Biochemist: How does the starting nanobody sit on its target, a peptidase A2 domain-containing protein from a Thermoprotei archaeon?

Target sequence: MKILYKRNMPIVRIRVKGLKGEKEYEAYLDTGASKCLVPEKDAEEIGLPYAGDMEIITGTGKDYIKLYKAIVKFLNKEYTILIFGKNLPEQAAIKAIVGRDILDNYKICFNGKAKEIEISELH

Starting nanobody: DVQLVESGGGLVQAGGSLGLSCAASGTIFNVLFTGWYRQAPGKQREMVATSINGRNPEYADSAKGRFTISRDNAKNTVYLQMNSLKPEDTAVYYCNYVIRRSSSDMADYWGQGTQVTVSS

Computed backbone of the complex, before any changes:
């Protein structure tokens, strides 16, 4: 399957479901992220159950990030996974990330010249 | 309706072991997450262990290598094996289920808790 870039980025629409509701995002496909990420305020709003804190190493040193329990819909498939919750600046172009927790289920080709991704499930 | 009952808590000396059990009453379908949390007096409840779809456990750093979450589907029971216990492990331990009741409905259940006390 082929998907065109949005805003010159590999973006796919996802749906994240919790106890109180769900939200849709235009999410950046990020092979550098181990887990999906949504805003912390949204995780609390839609009632994603809290699943602990995780220590992460950033370019500026140690930090802590909250984990949440979620159902994530990506390309018409549902994934039951732990995701990161972190607030981003209000002006950020990207509010959500799809990490390797989902992406590792796929073969993905990023075509930067054509501004598209080719994506297929693994056998 | 689902009811969770923890058992296996008690008093143990540092370095000792305890096994906690969490029995679920009623018919349970589509269990998404099971987990153990703990709360010491004056502190917030914290995650100890979480299991996704009955597997792929995640542990708090304080529990890694010492605690093991497991499940017996036939008995609708979740376990926490705690080894090499320390005084800082003293808390009320709660089990948690997150289940899917329908395509759009998730439910979150908690037990009443079981006290674990680790003496030096």
């Amino acid at each position: 399957m082929k998907i065109l870039y949005k805003r010159n980025m590999p973006i796919v629409r996802i749906r994240v479901k919790g106890l109180k509701g769900e939200k849709e995002y235009e999410a950046y496909l990020d092979t550098g992220a181990s887990k999906c990420l949504v805003p912390e305020k949204d995780a609390e709003e839609i009632g994603l159950p809290y699943a602990g804190d995780m220590e992460i190493i950033t370019g500026t040193g140690k930090d802590y990030i909250k984990l949440y329990k979620a159902i994530v819909k990506f390309l018409n498939k549902e994934y039951t996974i732990l995701i990161f919750g972190k607030n981003l600046p209000e002006q950020a172009a990207i509010k959500a990330i799809v990490g390797r927790d989902i992406l590792d289920n796929y073969k993905i080709c990023f075509n930067g010249k054509a501004k598209e991704i080719e994506i297929s499930e693994l056998h | 309706d689902v009811q969770l009952v923890e058992s296996g808590g008690g008093l143990v000396q540092a370095g000792g072991s305890l096994g906690l059990s969490c029995a679920a009453s009623g018919t349970i379908f589509n269990v998404l997450f099971t987990g153990w949390y703990r709360q010491a007096p004056g502190k917030q409840r914290e995650m100890v262990a979480t299991s996704i779809n009955g597997r792929n456990p995640e542990y708090a750093d304080s529990a890694k290598g010492r605690f093991t979450i497991s499940r017996d589907n036939a008995k609708n029971t979740v376990y926490l094996q705690m080894n090499s216990l320390k005084p800082e492990d003293t808390a009320v331990y709660y089990c948690n289920y997150v289940i899917r009741r329908s395509s759009s409905d998730m439910a979150d259940y908690w037990g009443q808790g079981t006290q674990v006390t680790v003496s030096s």

Structural biologist: Its binding loops and part of its framework lie across several target strands and adjoining loops. Numbering is sequential along each chain, with no antibody scheme. The binder's Leu32 and Phe33 in CDR1 and Thr50 and Ile52 in CDR2 cover a patch formed by target Lys69, Ile71, Thr80, Ile81 and Leu82. Framework Tyr37 hydrogen-bonds to target Lys69 and the Tyr50 backbone, while CDR3 reaches target Leu19 and Glu78. All structures and binding changes here are computed predictions rather than observations.

Biochemist: Each trial is compared with the best design so far, the parent sequence. What is your verdict on R100Y/M106Y: a help, a hindrance, or neither?

Structural biologist: A large predicted hindrance. In CDR3, Arg100 forms a salt bridge with target Glu78, and Met106 lies against target Lys17, Gly18, Leu19 and Ile71. Tyrosines remove the charge and add rigid bulk, either of which could hurt, but the variant cannot be placed reliably.

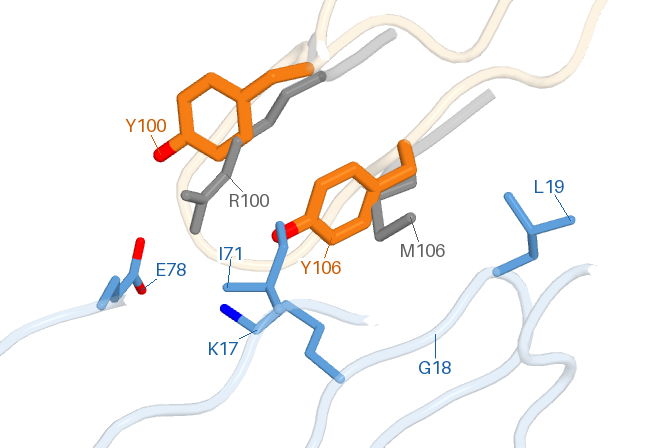
R100Y/M106Y is overlaid on the parent's pose near target Lys17, Gly18, Leu19, Ile71 and Glu78, with old side chains gray, new ones orange and target residues blue. Dashes in these pictures mark polar contacts in a single prediction; the text goes by what most predictions agree on, which may be fewer bonds.

Biochemist: Does S104E/D108E leave binding intact?

Structural biologist: Yes, and it improves predicted binding, so both CDR3 edits enter the parent sequence. Binder Ser104 only grazes target Lys17, whereas Glu104 makes a backbone hydrogen bond with it. Binder Glu108 keeps aspartate's contact with target Leu19 and adds Pro49, plausibly through its longer reach. Either edit could be responsible.

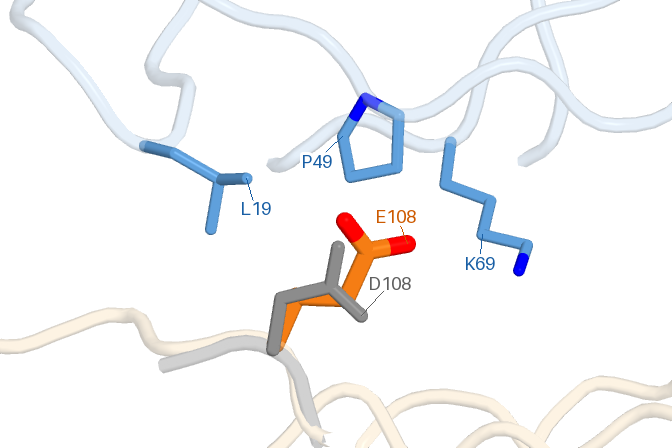
D108E is shown with target Leu19, Pro49 and Lys69.

Biochemist: Is T50I/N96Y harmful or helpful to the complex?

Structural biologist: Very harmful, by prediction. CDR2's Thr50 lightly brushes target Ala51, Lys69 and Leu82, and CDR3's Asn96 hydrogen-bonds to that lysine. Larger, less polar replacements may crowd it, though no dependable arrangement emerges to confirm this.

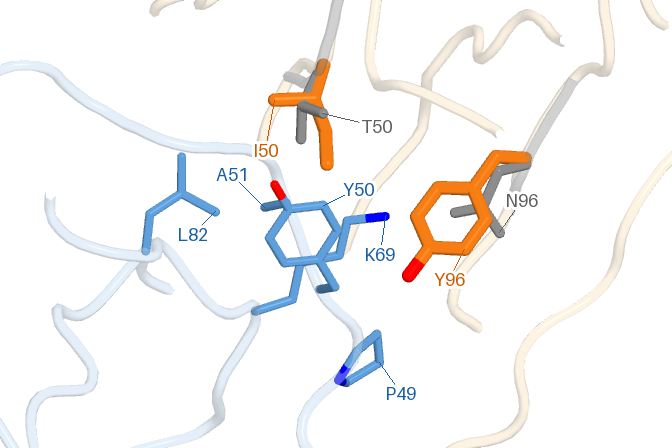
T50I/N96Y is overlaid on the parent's pose near target Ala51, Lys69 and Leu82.

Biochemist: Is V31T/M106I a help, a hindrance, or neither?

Structural biologist: A predicted help, and both edits are carried forward. Binder Met106 currently touches target Gly18, Leu19 and Pro49; isoleucine exchanges Pro49 for Ile71, and its compact, branched shape may suit that nonpolar spot. Framework Asp61 also gains a hydrogen bond to target Tyr64. CDR1 position 31 has no lasting contact either way, although it may still contribute.

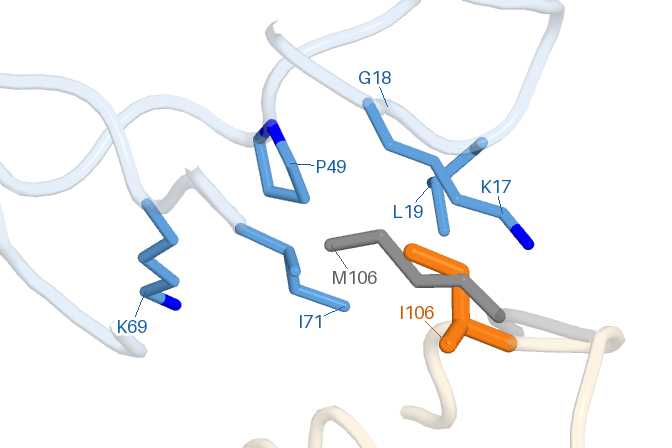
M106I is shown with target Gly18, Leu19, Pro49 and Ile71.

Biochemist: Does F33E/I106N leave binding intact?

Structural biologist: No, it severely impairs predicted binding. Binder Phe33 rests on target Lys69, Thr80, Ile81 and Leu82, while binder Ile106 covers the patch around target Leu19. The variant has no trustworthy placement. Burying charged or polar groups at these largely greasy sites is probably costly.

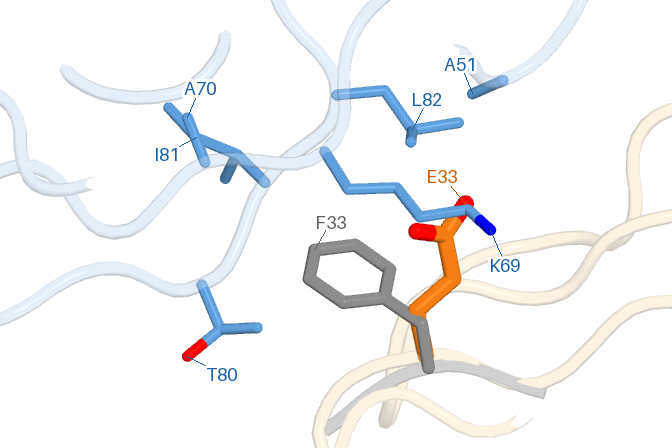
F33E is overlaid on the parent's pose near target Lys69, Thr80, Ile81 and Leu82.

Biochemist: Is N56S/R101L harmful or helpful?

Structural biologist: Very harmful in the prediction. Neither position, in CDR2 and CDR3 respectively, touches the target consistently before or after. Elsewhere, binder Glu108 gains a salt bridge to target Lys69, while binder Met47, Ile52 and Asp61 lose contacts. These indirect changes do not clearly explain so large a decline.

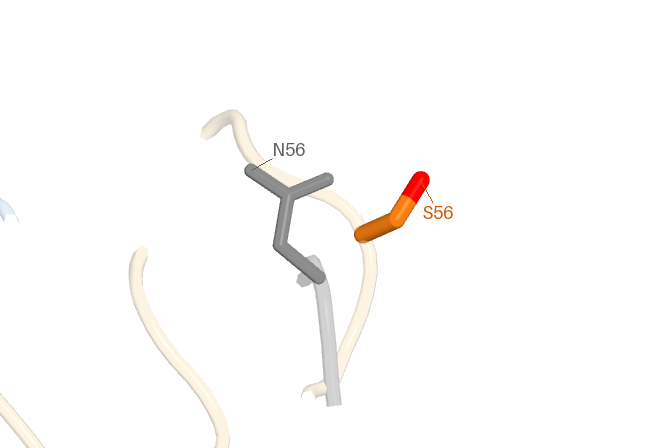
N56S is shown with no target residue close enough to draw.

Biochemist: What is your verdict on E58D/E104T?

Structural biologist: A major hindrance to modelled binding. In CDR2, Asp58 touches target Leu82 as glutamate does, and binder Thr104 keeps the backbone bond to target Lys17. Binder Asp61 loses its bond to target Tyr64, but the contacts otherwise offer little explanation.

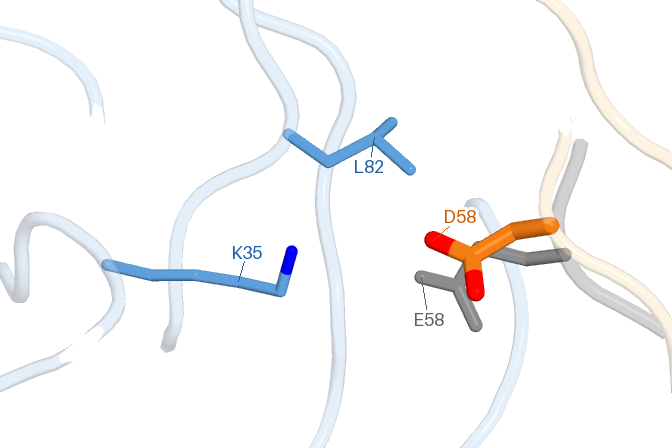
E58D is shown with target Lys35 and Leu82.

Biochemist: Does E104P/I106L leave binding intact?

Structural biologist: No, it is predicted to impair binding. Binder Pro104 loses the backbone bond to target Lys17, perhaps because proline restricts the loop and lacks an amide hydrogen. Binder Leu106 keeps target Gly18 and Ile71 but lets go of Leu19. A new salt bridge from binder Asp105 to target Lys17 apparently fails to compensate.

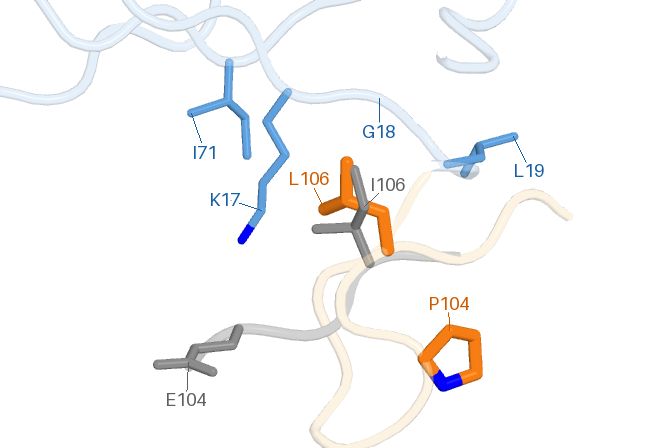
E104P/I106L is shown with target Lys17, Gly18, Leu19 and Ile71.

Biochemist: Is R55G/E104R harmful or helpful to the complex?

Structural biologist: Harmful, as computed. CDR2 position 55 has no persistent contact in either form, and binder Arg104 retains the backbone bond to target Lys17. A positive charge near that lysine may be unwelcome, or glycine may loosen CDR2, where Ile52 loses its contact with target Ile81.

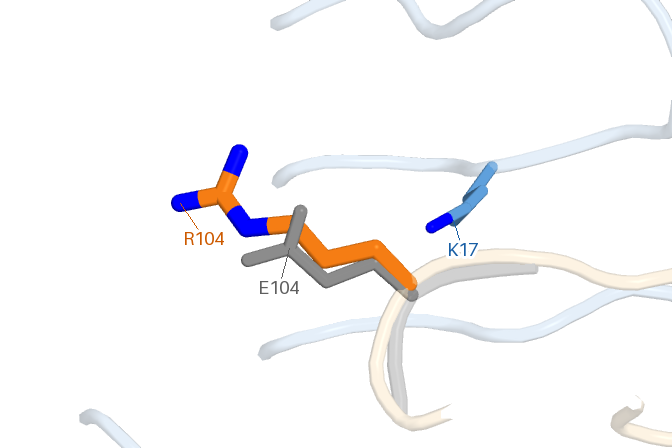
E104R is shown with target Lys17.

Biochemist: Would you call I52M/R100Q a help, a hindrance, or neither?

Structural biologist: A large predicted hindrance. Binder Ile52 lies along target Thr80, Ile81 and Leu82, and binder Arg100 pairs with target Glu78. Flexible methionine may fit that strand less snugly, and neutral glutamine cannot form a salt bridge. The variant's position is too uncertain to assign new contacts.

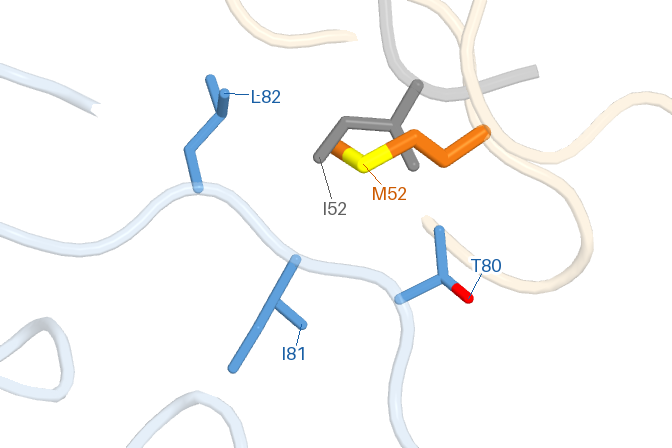
I52M is shown with target Thr80, Ile81 and Leu82.

Biochemist: Does N96Q/I106L leave binding intact?

Structural biologist: No, predicted binding falls sharply. Binder Gln96 preserves asparagine's hydrogen bond to target Lys69, while binder Leu106 again loses target Leu19, this time touching Lys17. Binder Leu32 also parts from target Thr80. Accommodating the longer amide may nudge the interface, although the edits cannot be separated.

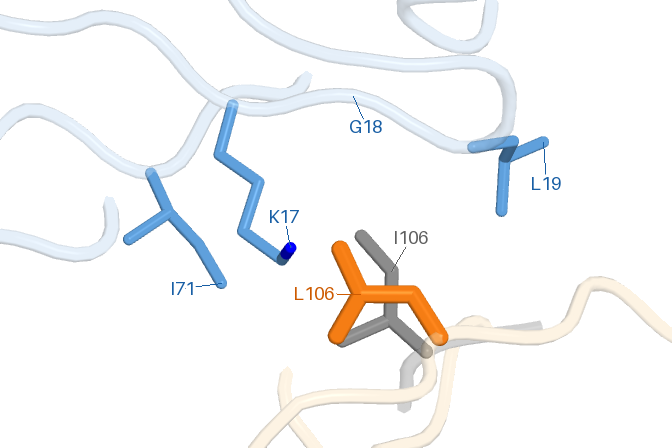
I106L is shown with target Lys17, Gly18, Leu19 and Ile71.

Biochemist: Is F33W/D105E harmful or helpful?

Structural biologist: Very harmful to the modelled complex. Compared with phenylalanine, binder Trp33 gains target Ala70 and Ile71 but loses Leu82, and binder Leu32, Met47 and Ile52 each give up some packing. The larger ring may push its neighbours away. Binder position 105 makes no regular contact with either side chain.

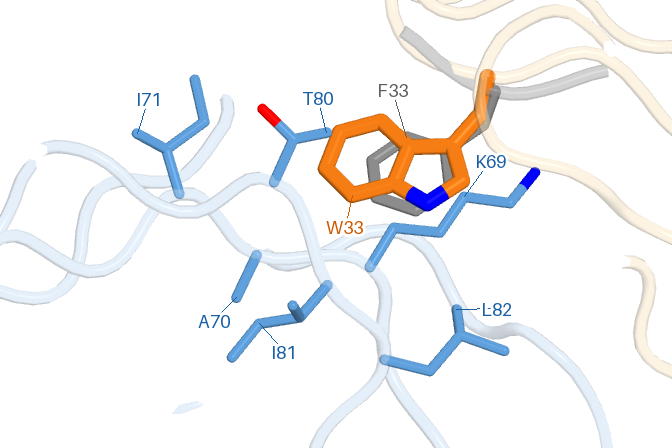
F33W is shown with target Lys69, Ala70, Ile71, Thr80, Ile81 and Leu82.

Biochemist: What is your verdict on R100H/E108V?

Structural biologist: A severe hindrance, by prediction. In the parent sequence, Arg100 pairs with target Glu78 and Glu108 leans on target Pro49. Histidine is shorter than arginine and mostly neutral, and valine lacks glutamate's reach. Both contacts may suffer, but there is no reliable structure to check.

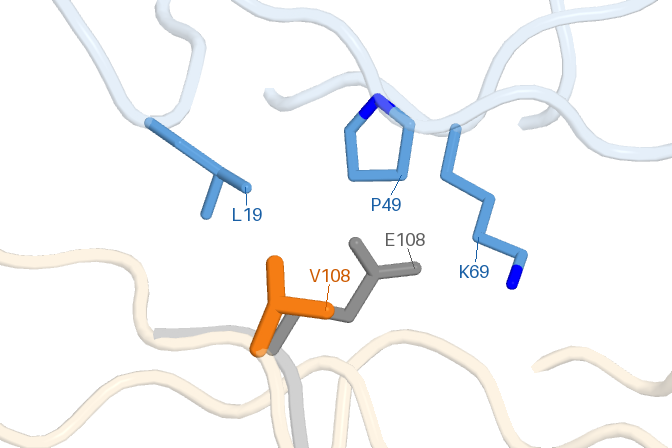
E108V is overlaid on the parent's pose near target Leu19, Pro49 and Lys69.

Biochemist: Does I52Y/R100K leave binding intact?

Structural biologist: No, it greatly weakens predicted binding. Binder Lys100 preserves the salt bridge to target Glu78, whereas binder Tyr52 keeps target Leu82 but loses Thr80 and Ile81. That suggests a ring fits this strand poorly, without clearing the lysine edit.

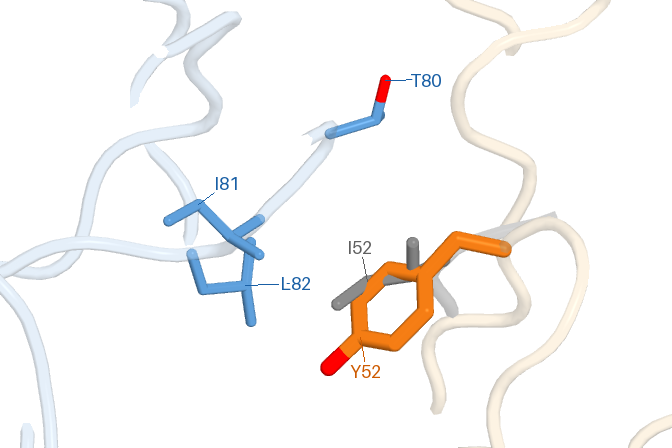
I52Y is shown with target Thr80, Ile81 and Leu82.

Biochemist: Is N53E/A107G harmful or helpful to the complex?

Structural biologist: Very harmful, as modelled. CDR2 position 53 has no stable contact either way, and CDR3's Gly107 loses alanine's faint touch on target Leu19. The nanobody shifts, and its Tyr37 loses the bond to the target's Tyr50 backbone. Added charge or loop flexibility might be responsible; the local contacts say little.

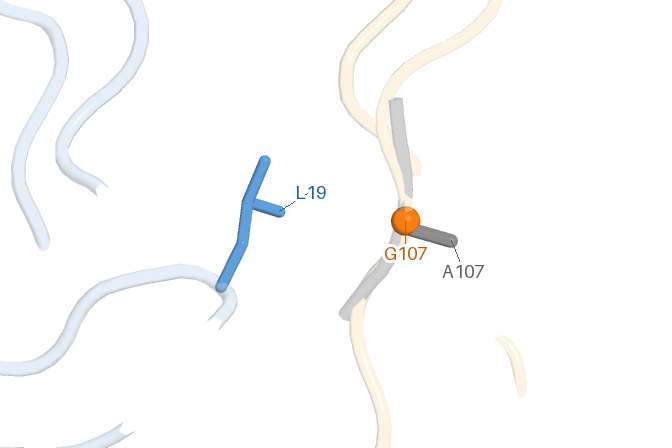
A107G is shown with target Leu19.

Biochemist: Is F33L/R100K a help, a hindrance, or neither?

Structural biologist: A large predicted hindrance. The nanobody sits differently: its Leu33 keeps target Lys69 but leaves the Thr80 to Leu82 stretch for Pro49 and Ala51. Binder Lys100 loses target Glu78 and merely skims Asp53. Since lysine holds that salt bridge in I52Y/R100K, the missing aromatic ring is the likelier cause of the move.

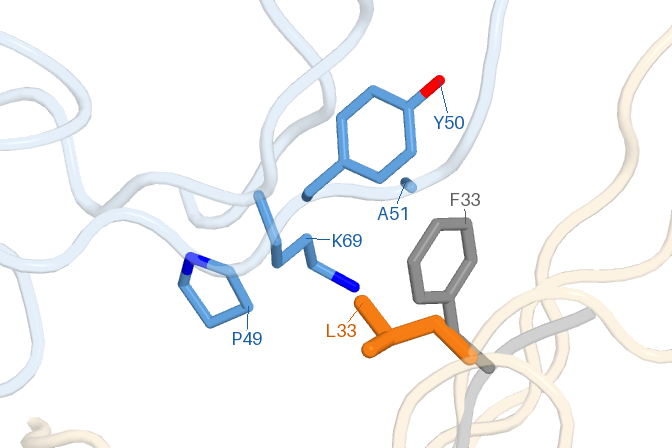
F33L is shown with the binders superimposed near target Pro49, Tyr50, Ala51 and Lys69.

Biochemist: Does F33L/I106S leave binding intact?

Structural biologist: No, computed binding is much poorer. Leucine offers less surface than binder Phe33 between target Lys69 and Leu82, and small, polar serine probably cannot replace binder Ile106 against target Leu19 and Ile71. This is inference, as the variant finds no convincing placement.

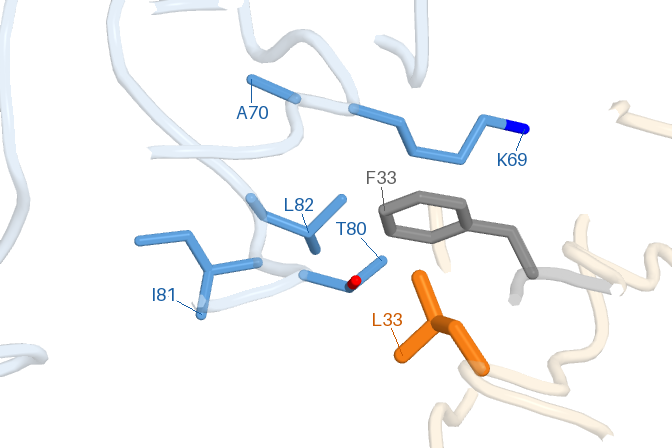
F33L is shown with target Lys69, Ala70, Thr80, Ile81 and Leu82.

Biochemist: Is L32I/F33M harmful or helpful?

Structural biologist: Harmful, according to the prediction. Binder Leu32 ordinarily covers target Ile71 and Thr80, beside the ring of binder Phe33. The variant docks differently, with its Ile32 grazing target Tyr28 and its Met33 against target Asn8 and Met9. Hydrophobicity alone seems insufficient to hold CDR1 on its original patch.

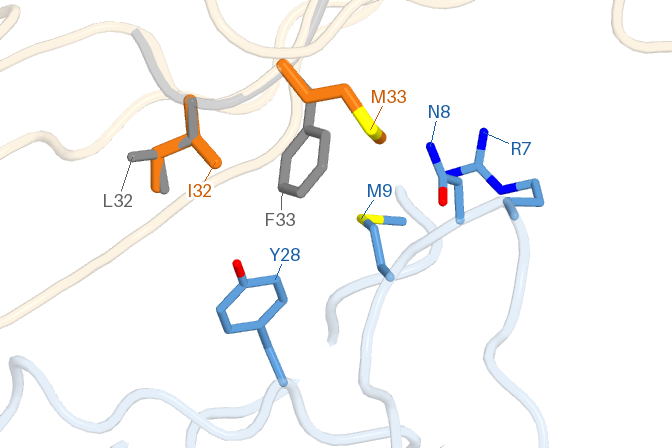
L32I/F33M is shown with the binders superimposed near target Arg7, Asn8, Met9 and Tyr28.

Biochemist: Which design comes out best overall?

Structural biologist: The one carrying V31T/S104E/M106I/D108E. It is predicted to be far better than the start, with moderate confidence in its modelled interface.

Its sequence is: DVQLVESGGGLVQAGGSLGLSCAASGTIFNTLFTGWYRQAPGKQREMVATSINGRNPEYADSAKGRFTISRDNAKNTVYLQMNSLKPEDTAVYYCNYVIRRSSEDIAEYWGQGTQVTVSS

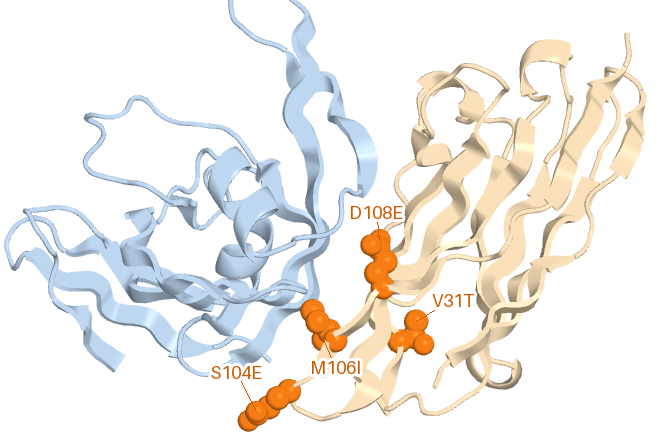
The whole final complex shows the target in pale blue, the binder in pale orange and the side chains that differ from the start as orange spheres.

Biochemist: So what does this target want from a binder?

Structural biologist: The predictions favor closely fitted nonpolar side chains on two neighbouring patches. Binder Leu32, Phe33 and Ile52 cover the target strands around Ile71 and Thr80 to Leu82, while binder Ile106 meets target Gly18, Leu19 and Ile71. Framework Met47 extends the packing to target Ala51 and Gly52.

Around these, they favor polar partners: binder Tyr37 and Asn96 for target Lys69, binder Arg100 for target Glu78, and binder Asp61 for target Tyr64. Glutamates at binder positions 104 and 108 do well together, supplying a backbone bond to target Lys17 and packing against target Pro49.

They disfavor designs that replace the binder's Phe33, even with another hydrophobic residue, reshape its Ile52, enlarge its Asn96, remove the positive charge at 100, or put leucine, tyrosine or a small polar residue at 106. Because the edits come in pairs, these cautions apply most firmly to the combinations tried. The preferred binder preserves shape as well as chemistry, and even loop positions that do not touch the target should not be assumed free to change.